Researcher: The surface in question, on a ThiS family protein from Methanoregulaceae, takes in several strands, the edge of a helix and the C-terminal tail.

The target is: MPGVREQGLNRVITVHIRAFARFRELFGDRFDLKVESPATVRSVMHEIGRRNVQGITELLDHEGNVKKSVIIMVNRERISGETRDDHPVSGEDEVALYPPVAGG

The starting minibinder, 79 residues long, is: MYEKLRRNLDQKETFFQLDREMPEGFLTEEEFEKLRNSAEKLQRKIRKEAKSKPGDKRLETLLRRIDRLMDDIDRYLSQ

Structure prediction before any mutation:
């Protein structure tokens, strides 16, 4: 069954994005995002960044990592700590992003 | 200037509201202190701008909102 592996490797899931404050202005208030499975916070944020080149610098640091100060929630649970960016994201999950608290 | 001040205030009000609405808190203690400090700085900016443009109803409204936010934050912290 050689063909089954290719379909499994390229599955696309839909993630429901909510962006707040400055991120709402940059990316939109609410939208659906198509991402390849398996997905993580990192891969979802990178895909969001592709929607607006100017937004990339507010979302990612100069090394391409999601800024630690960005607040991220998955299904109404704040995801934080050293494993934040590797947190799995499943189809139909709601992912919310908020700018840094101290930003002007 | 008004639009930047208003957007900044909207964001801080949103963070405070989210923190109150979540049972375990939305912000860490350090993030909440940053919220409080940045809101105080914003309050000073709005006061300065309102003083330079007396009678501006939009700035008067922002001033009332940031004063209310600061009062609410300080009340919350004192509990």
């Amino acid at each position: 069954m050689p063909g089954v592996r290719e379909q499994g490797l390229n599955r696309v899931i839909t993630v429901h994005i909510r962006a707040f404050a400055r991120f709402r202005e940059l990316f939109g208030d609410r939208f659906d995002l198509k991402v390849e499975s398996p997905a993580t916070v990192r891969s979802v944020m990178h895909e969001i960044g592709r929607r607006n080149v100017q937004g990339i610098t507010e979302l990612l640091d100069h090394e391409g990592n999601v800024k630690k100060s960005v607040i991220i929630m998955v299904n109404r649970e704040r995801i934080s700590g050293e494993t934040r960016d590797d947190h799995p994201v499943s189809g139909e999950d709601e992912v919310a992003l908020y700018p840094p608290v101290a930003g002007g | 200037m008004y639009e930047k001040l208003r957007r900044n205030l909207d964001q801080k009000e949103t963070f405070f509201q989210l923190d109150r609405e979540m049972p375990e808190g939305f912000l860490t203690e350090e993030e909440f202190e940053k919220l409080r400090n940045s809101a105080e700085k914003l309050q000073r900016k709005i006061r300065k701008e309102a003083k330079s443009k007396p009678g501006d109803k939009r700035l008067e409204t922002l001033l009332r909102r940031i004063d209310r936010l600061m009062d609410d934050i300080d009340r919350y912290l004192s509990q």

Modeller: Every structure here is computed, and each edit's effect is deduced from how a prediction rates the interface, with nothing measured.

Researcher: The first mutant has Q11Y, K12N and F15V in the binder's helix 1, and E31A in helix 2. What happens?

Modeller: The starting design has no reliable pose to supply contacts. This mutant is predicted to bind worse and is also unplaced, so the cause is unclear.

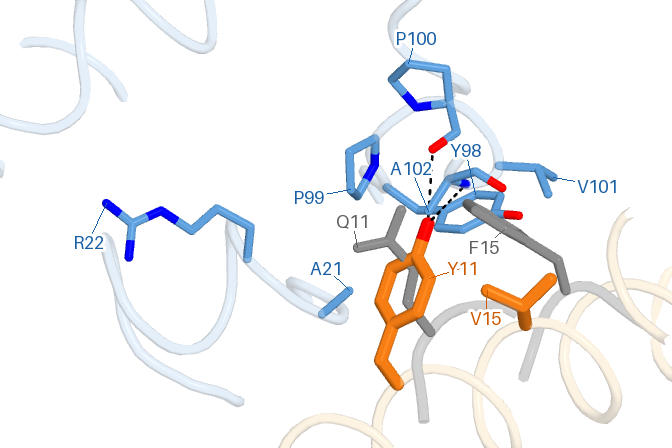
Q11Y and F15V near target Ala21, Tyr98 and Val101, with old side chains gray, new ones orange and target residues blue. The close-ups each come from a single predicted structure, whose polar contacts are dashed; only those that persist from model to model count as bonds in the text.

Researcher: From the start again, what about F15L, K34I in helix 2, and D71E and L77F in helix 3?

Modeller: Predicted affinity is lower, with no dependable contacts to explain it. The start remains the best design so far.

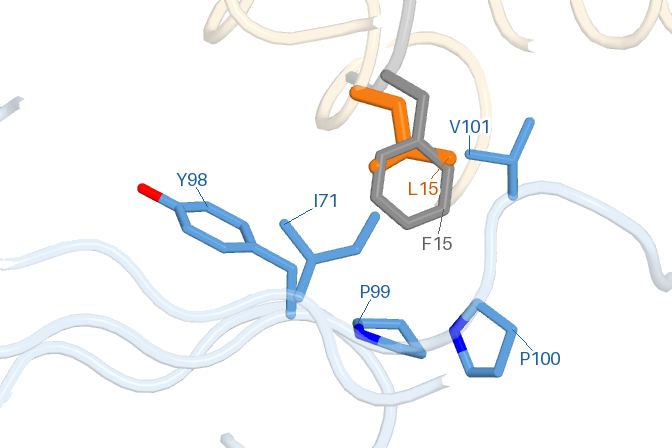
F15L beside target Ile71, Tyr98 and Val101.

Researcher: And K34I with N37R, both in helix 2?

Modeller: The modelled interface improves, and both edits carry forward. Ile34 rests against target Val101 and Ala102, while Arg37 finds no lasting partner. Isoleucine plausibly suits that nonpolar tail better than lysine, though the previous mutant shows it is no guarantee.

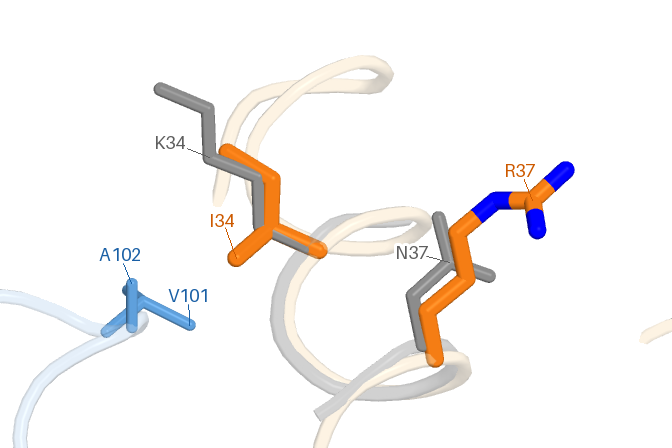
K34I and N37R with target Val101 and Ala102.

Researcher: What about Q11M with L27V, in the loop after helix 1?

Modeller: Gln11 touches target Ala21 and hydrogen-bonds to the backbone of target Pro100 and Gly103; Leu27 grazes target Ile71, Arg78 and Val101. This is a far poorer predicted binder. Its placement is uncertain, perhaps partly because methionine cannot replace those hydrogen bonds.

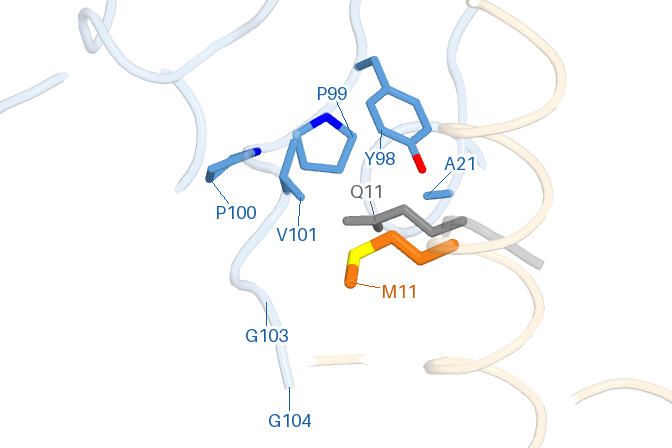
Q11M near target Ala21, Pro100 and Gly103.

Researcher: R7H in helix 1, with F26Q in the loop?

Modeller: Arg7 forms a salt bridge with target Glu25. Phe26 lies against target Ile71, Met73 and Tyr98, its backbone hydrogen-bonded to target Arg78. Predicted affinity is lower, and no clear pose emerges. Histidine is mostly uncharged and glutamine polar, so either contact could suffer.

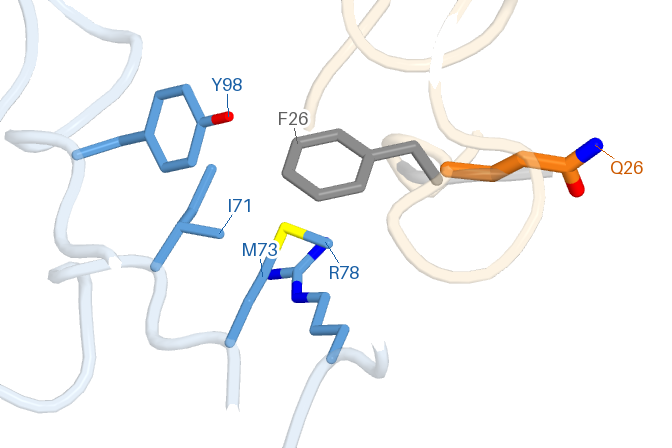
F26Q beside target Ile71, Met73 and Tyr98.

Researcher: How about K12L and F15T?

Modeller: Lys12 brushes target Gly103, and Phe15 covers target Ile71, Tyr98 and Val101. The modelled interface deteriorates and the pose becomes doubtful. Threonine may be too small and polar for that patch.

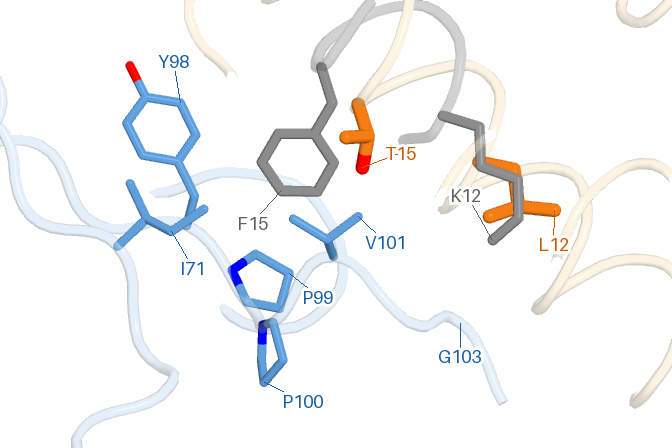
F15T and K12L near target Tyr98, Val101 and Gly103.

Researcher: Suppose R7H comes with E31D?

Modeller: Arg7 pairs with target Glu25; Glu31 pairs with target Arg78 and touches target Val101. The mutant is predicted to bind far worse, with no settled pose. Aspartate keeps the charge but shortens the reach, so both salt bridges may weaken.

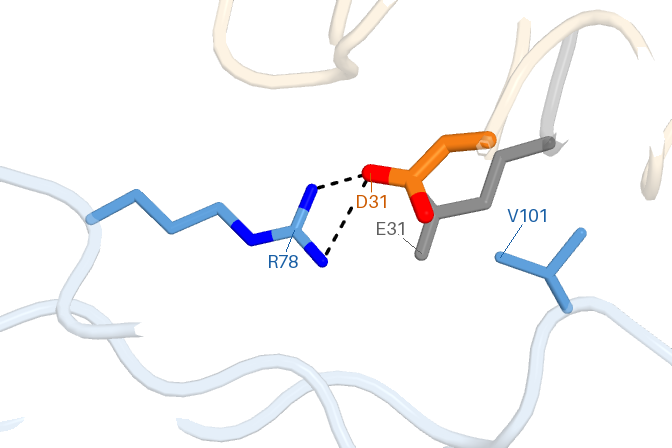
E31D beside target Arg78 and Val101.

Researcher: What of Q11D and L18D in helix 1, with E24N and F26M in the loop?

Modeller: Gln11 bonds to the target's tail, Leu18 touches target Tyr98, Glu24 has no regular partner, and Phe26 covers the strands. Predicted affinity is much higher, making this the best design so far. The pose shifts: Asp11 meets target Pro99 and Arg22, forming a salt bridge and a backbone hydrogen bond with the arginine. Met26 keeps target Met73, Tyr98 and Arg78, while Asp18 and Asn24 make no consistent contact. Binder Arg6 gains a salt bridge to target Glu25. The added charge pairing may explain the gain, but no edit is isolated.

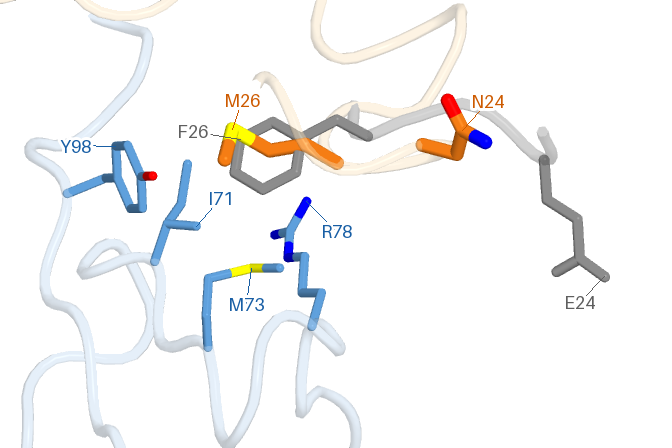
F26M and E24N with target Ile71, Met73, Arg78 and Tyr98.

Researcher: On that design, what do R7D and E31H do?

Modeller: The old residues pair with target Glu25 and Arg78, respectively. The modelled interface deteriorates sharply, leaving no trustworthy pose. Both bridges are probably lost, and Asp7 may repel target Glu25.

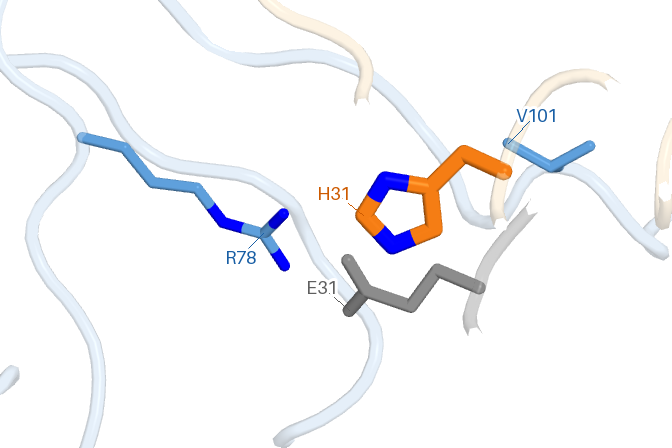
E31H beside target Arg78 and Val101.

Researcher: And N8D in helix 1, with L27E?

Modeller: Asn8 touches target Gly104, and Leu27 target Val101. Predicted affinity is far lower, and the pose is unresolved. Acids plausibly suit neither the target's terminal carboxylate nor its nonpolar valine.

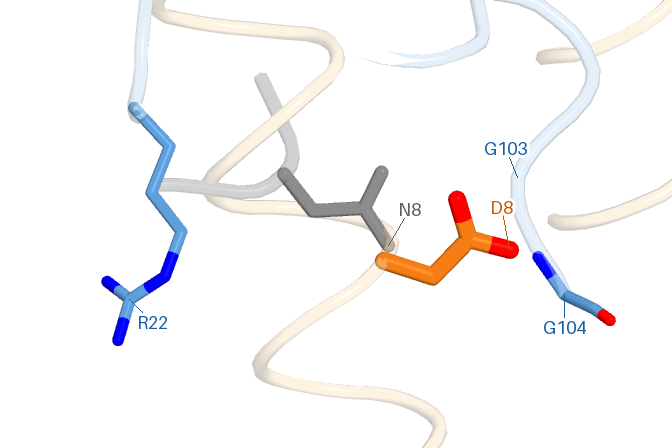
N8D near target Arg22, Gly103 and Gly104.

Researcher: What about R7M, E21Y, M26E and L27A together?

Modeller: Glu21, in helix 1, skims target Arg76; the others hold target Glu25, the strands and Val101. This mutant is a much poorer predicted binder and cannot be placed reliably. Losing a positive charge and nonpolar loop contacts could both matter.

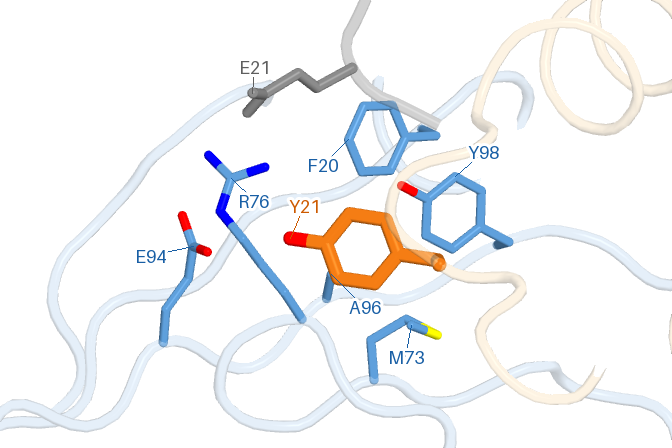
E21Y, laid onto the earlier design's pose, near target Phe20, Met73 and Arg76.

Researcher: What if D11Q and M26F restore two original residues?

Modeller: Asp11 engages target Arg22, and Met26 sits on target Met73 and Tyr98. Predicted affinity is much lower. Gln11 touches target Ala21 and Pro99 without bonding to Arg22, and binder Arg6 loses its salt bridge. Phe26 adds target Ile71, so losing aspartate seems the likelier cause.

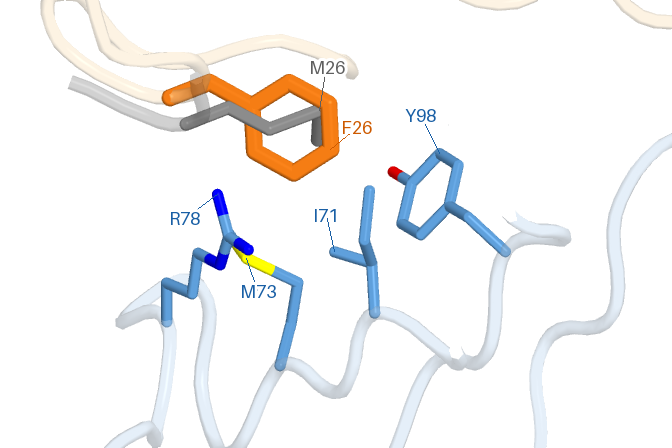
M26F beside target Ile71, Met73 and Tyr98.

Researcher: And M26F with F15L?

Modeller: Met26 sits as before, and Phe15 contacts target Ile71, Tyr98, Pro99 and Val101. This is predicted to bind better and becomes the best design so far. Leu15 keeps target Tyr98 and Val101, Phe26 reaches target Ile71, and binder Thr14 gains target Phe20 and Tyr98. Each edit also appears in a losing mutant, so context seems to matter: leucine may leave room for the ring.

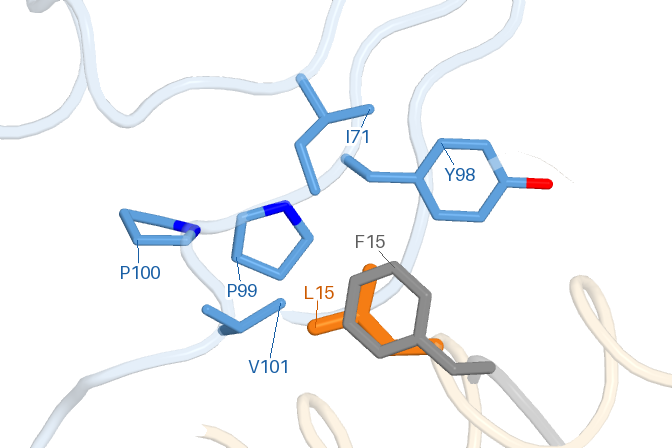
F15L near target Ile71, Tyr98 and Val101.

Researcher: From there, K12N and T14M in helix 1?

Modeller: Lys12 only grazes the tail, whereas Thr14 nestles against target Phe20, Ala21 and Tyr98. The modelled interface deteriorates greatly, with no definite pose. Methionine may be too long for that space.

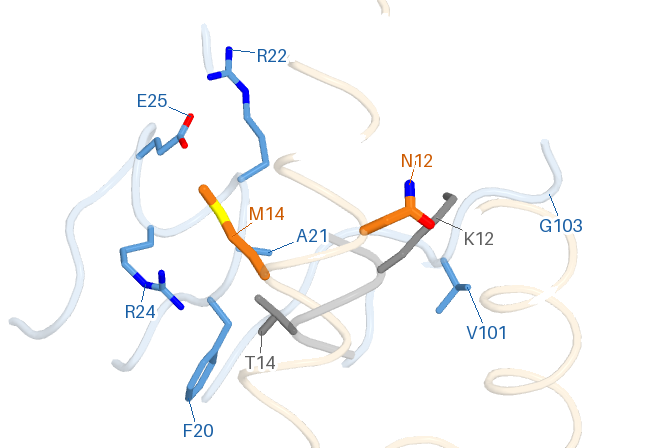
T14M and K12N near target Phe20, Ala21 and Gly103.

Researcher: How do R6D and K12Q fare?

Modeller: Arg6 pairs with target Glu25, and Lys12 lightly touches target Val101 and Gly103. Predicted affinity is far lower and the placement unsure. Charge reversal probably turns attraction into repulsion, especially with binder Asp10 already near that glutamate.

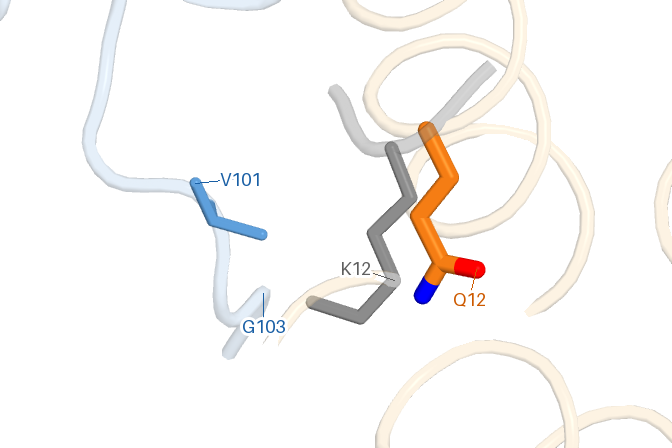
K12Q beside target Val101 and Gly103.

Researcher: What about F26Y and E31D?

Modeller: Phe26 covers target Ile71, Met73, Arg78 and Tyr98; Glu31 meets target Arg78 and Val101. The mutant is predicted to bind much worse. In a shifted pose, Tyr26 hydrogen-bonds to target Arg18 and Glu94, Asp31 keeps its bridge but loses the valine, and binder Arg6 leaves target Glu25. The hydroxyl may favor a poorer arrangement, though the shorter acid could contribute.

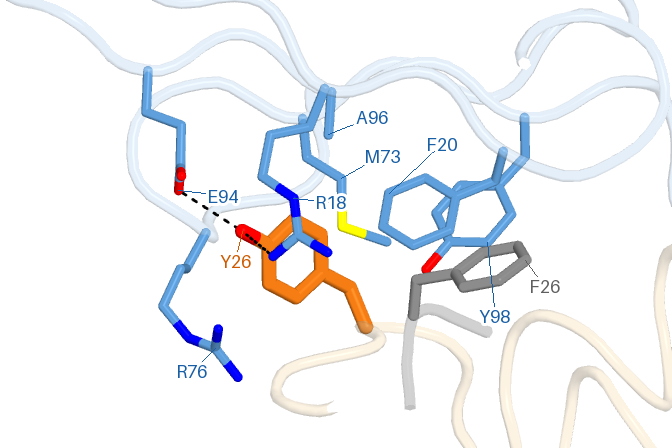
F26Y, with the old binder laid onto the new pose, near target Arg18, Glu94 and Tyr98.

Researcher: And R7Y with K12T?

Modeller: Arg7 lies along target Arg22 and pairs with target Glu25; Lys12 skims the tail. The result is a far poorer predicted binder. Tyr7 keeps both partners, but a hydrogen bond replaces the salt bridge, suggesting that charge matters. Thr12 has no stable contact, and binder Leu27 loses target Val101.

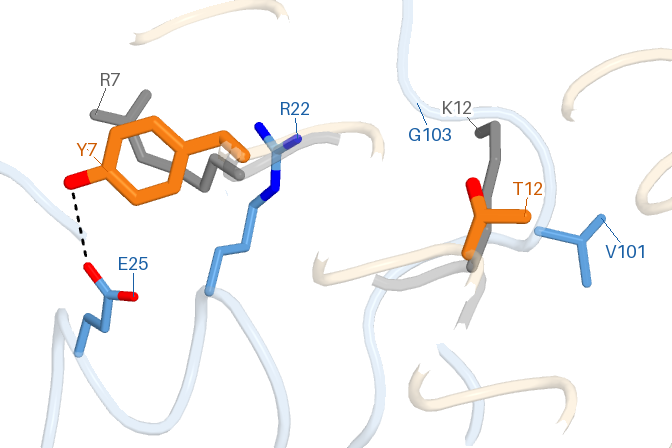
R7Y and K12T with target Arg22, Glu25 and Val101.

Researcher: What follows from L15V, F26M, L27Y and I34V?

Modeller: Phe26 covers the strands, and the other three surround target Val101. Predicted affinity is much lower, without a credible pose. Two smaller side chains and a bulkier one may spoil the fit around that valine.

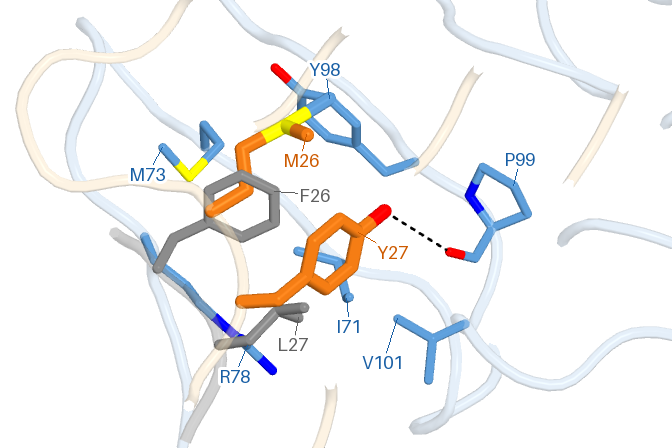
F26M and L27Y near target Met73, Tyr98 and Val101.

Researcher: And N8Q with T14F?

Modeller: Asn8 hydrogen-bonds to the backbone of target Gly103, and Thr14 touches target Phe20, Ala21 and Tyr98. The modelled interface deteriorates severely. Gln8 touches target Gly104 instead, Phe14 retains only target Phe20, and binder Arg6 loses its bridge. As with methionine, bulk at position 14 may displace the helix.

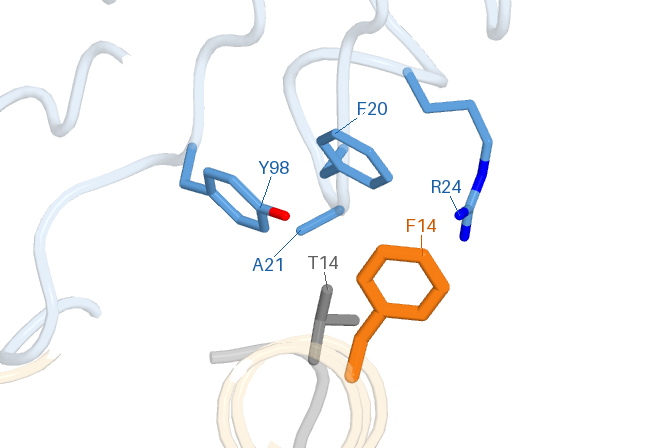
T14F beside target Phe20, Ala21 and Tyr98.

Researcher: Which design is best overall?

Modeller: The one carrying Q11D, F15L, L18D, E24N, K34I and N37R, a far better predicted binder than the start: MYEKLRRNLDDKETLFQDDREMPNGFLTEEEFEILRRSAEKLQRKIRKEAKSKPGDKRLETLLRRIDRLMDDIDRYLSQ

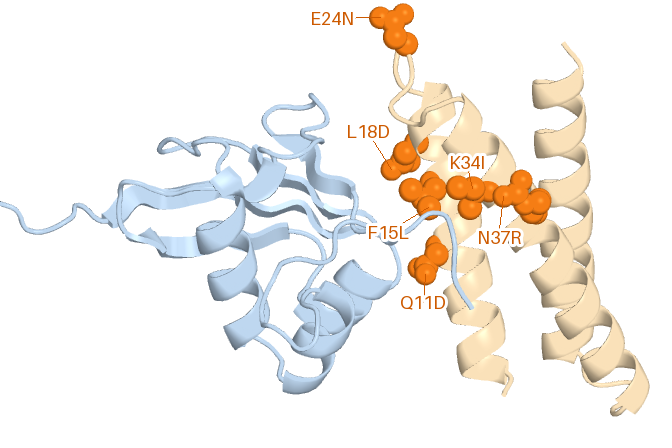
The final complex, with the target pale blue, the binder pale orange and side chains that differ from the start as orange spheres.

Researcher: So what does this target want from a binder?

Modeller: The edits come in groups, so individual roles are inferred. The predictions favor a nonpolar center: binder Phe26 on target Ile71, Met73 and Tyr98, and binder Leu15, Leu27 and Ile34 around target Val101. Around it they favor matched charges, with Arg6 and Arg7 facing target Glu25, Asp11 facing target Arg22, and Glu31 reaching target Arg78. Compact Thr14 fits beside target Phe20, and Asn8 bonds to the tail's backbone. They disfavor losing those charges, shortening Glu31, enlarging position 14, or putting polar groups at positions 15, 26 and 27.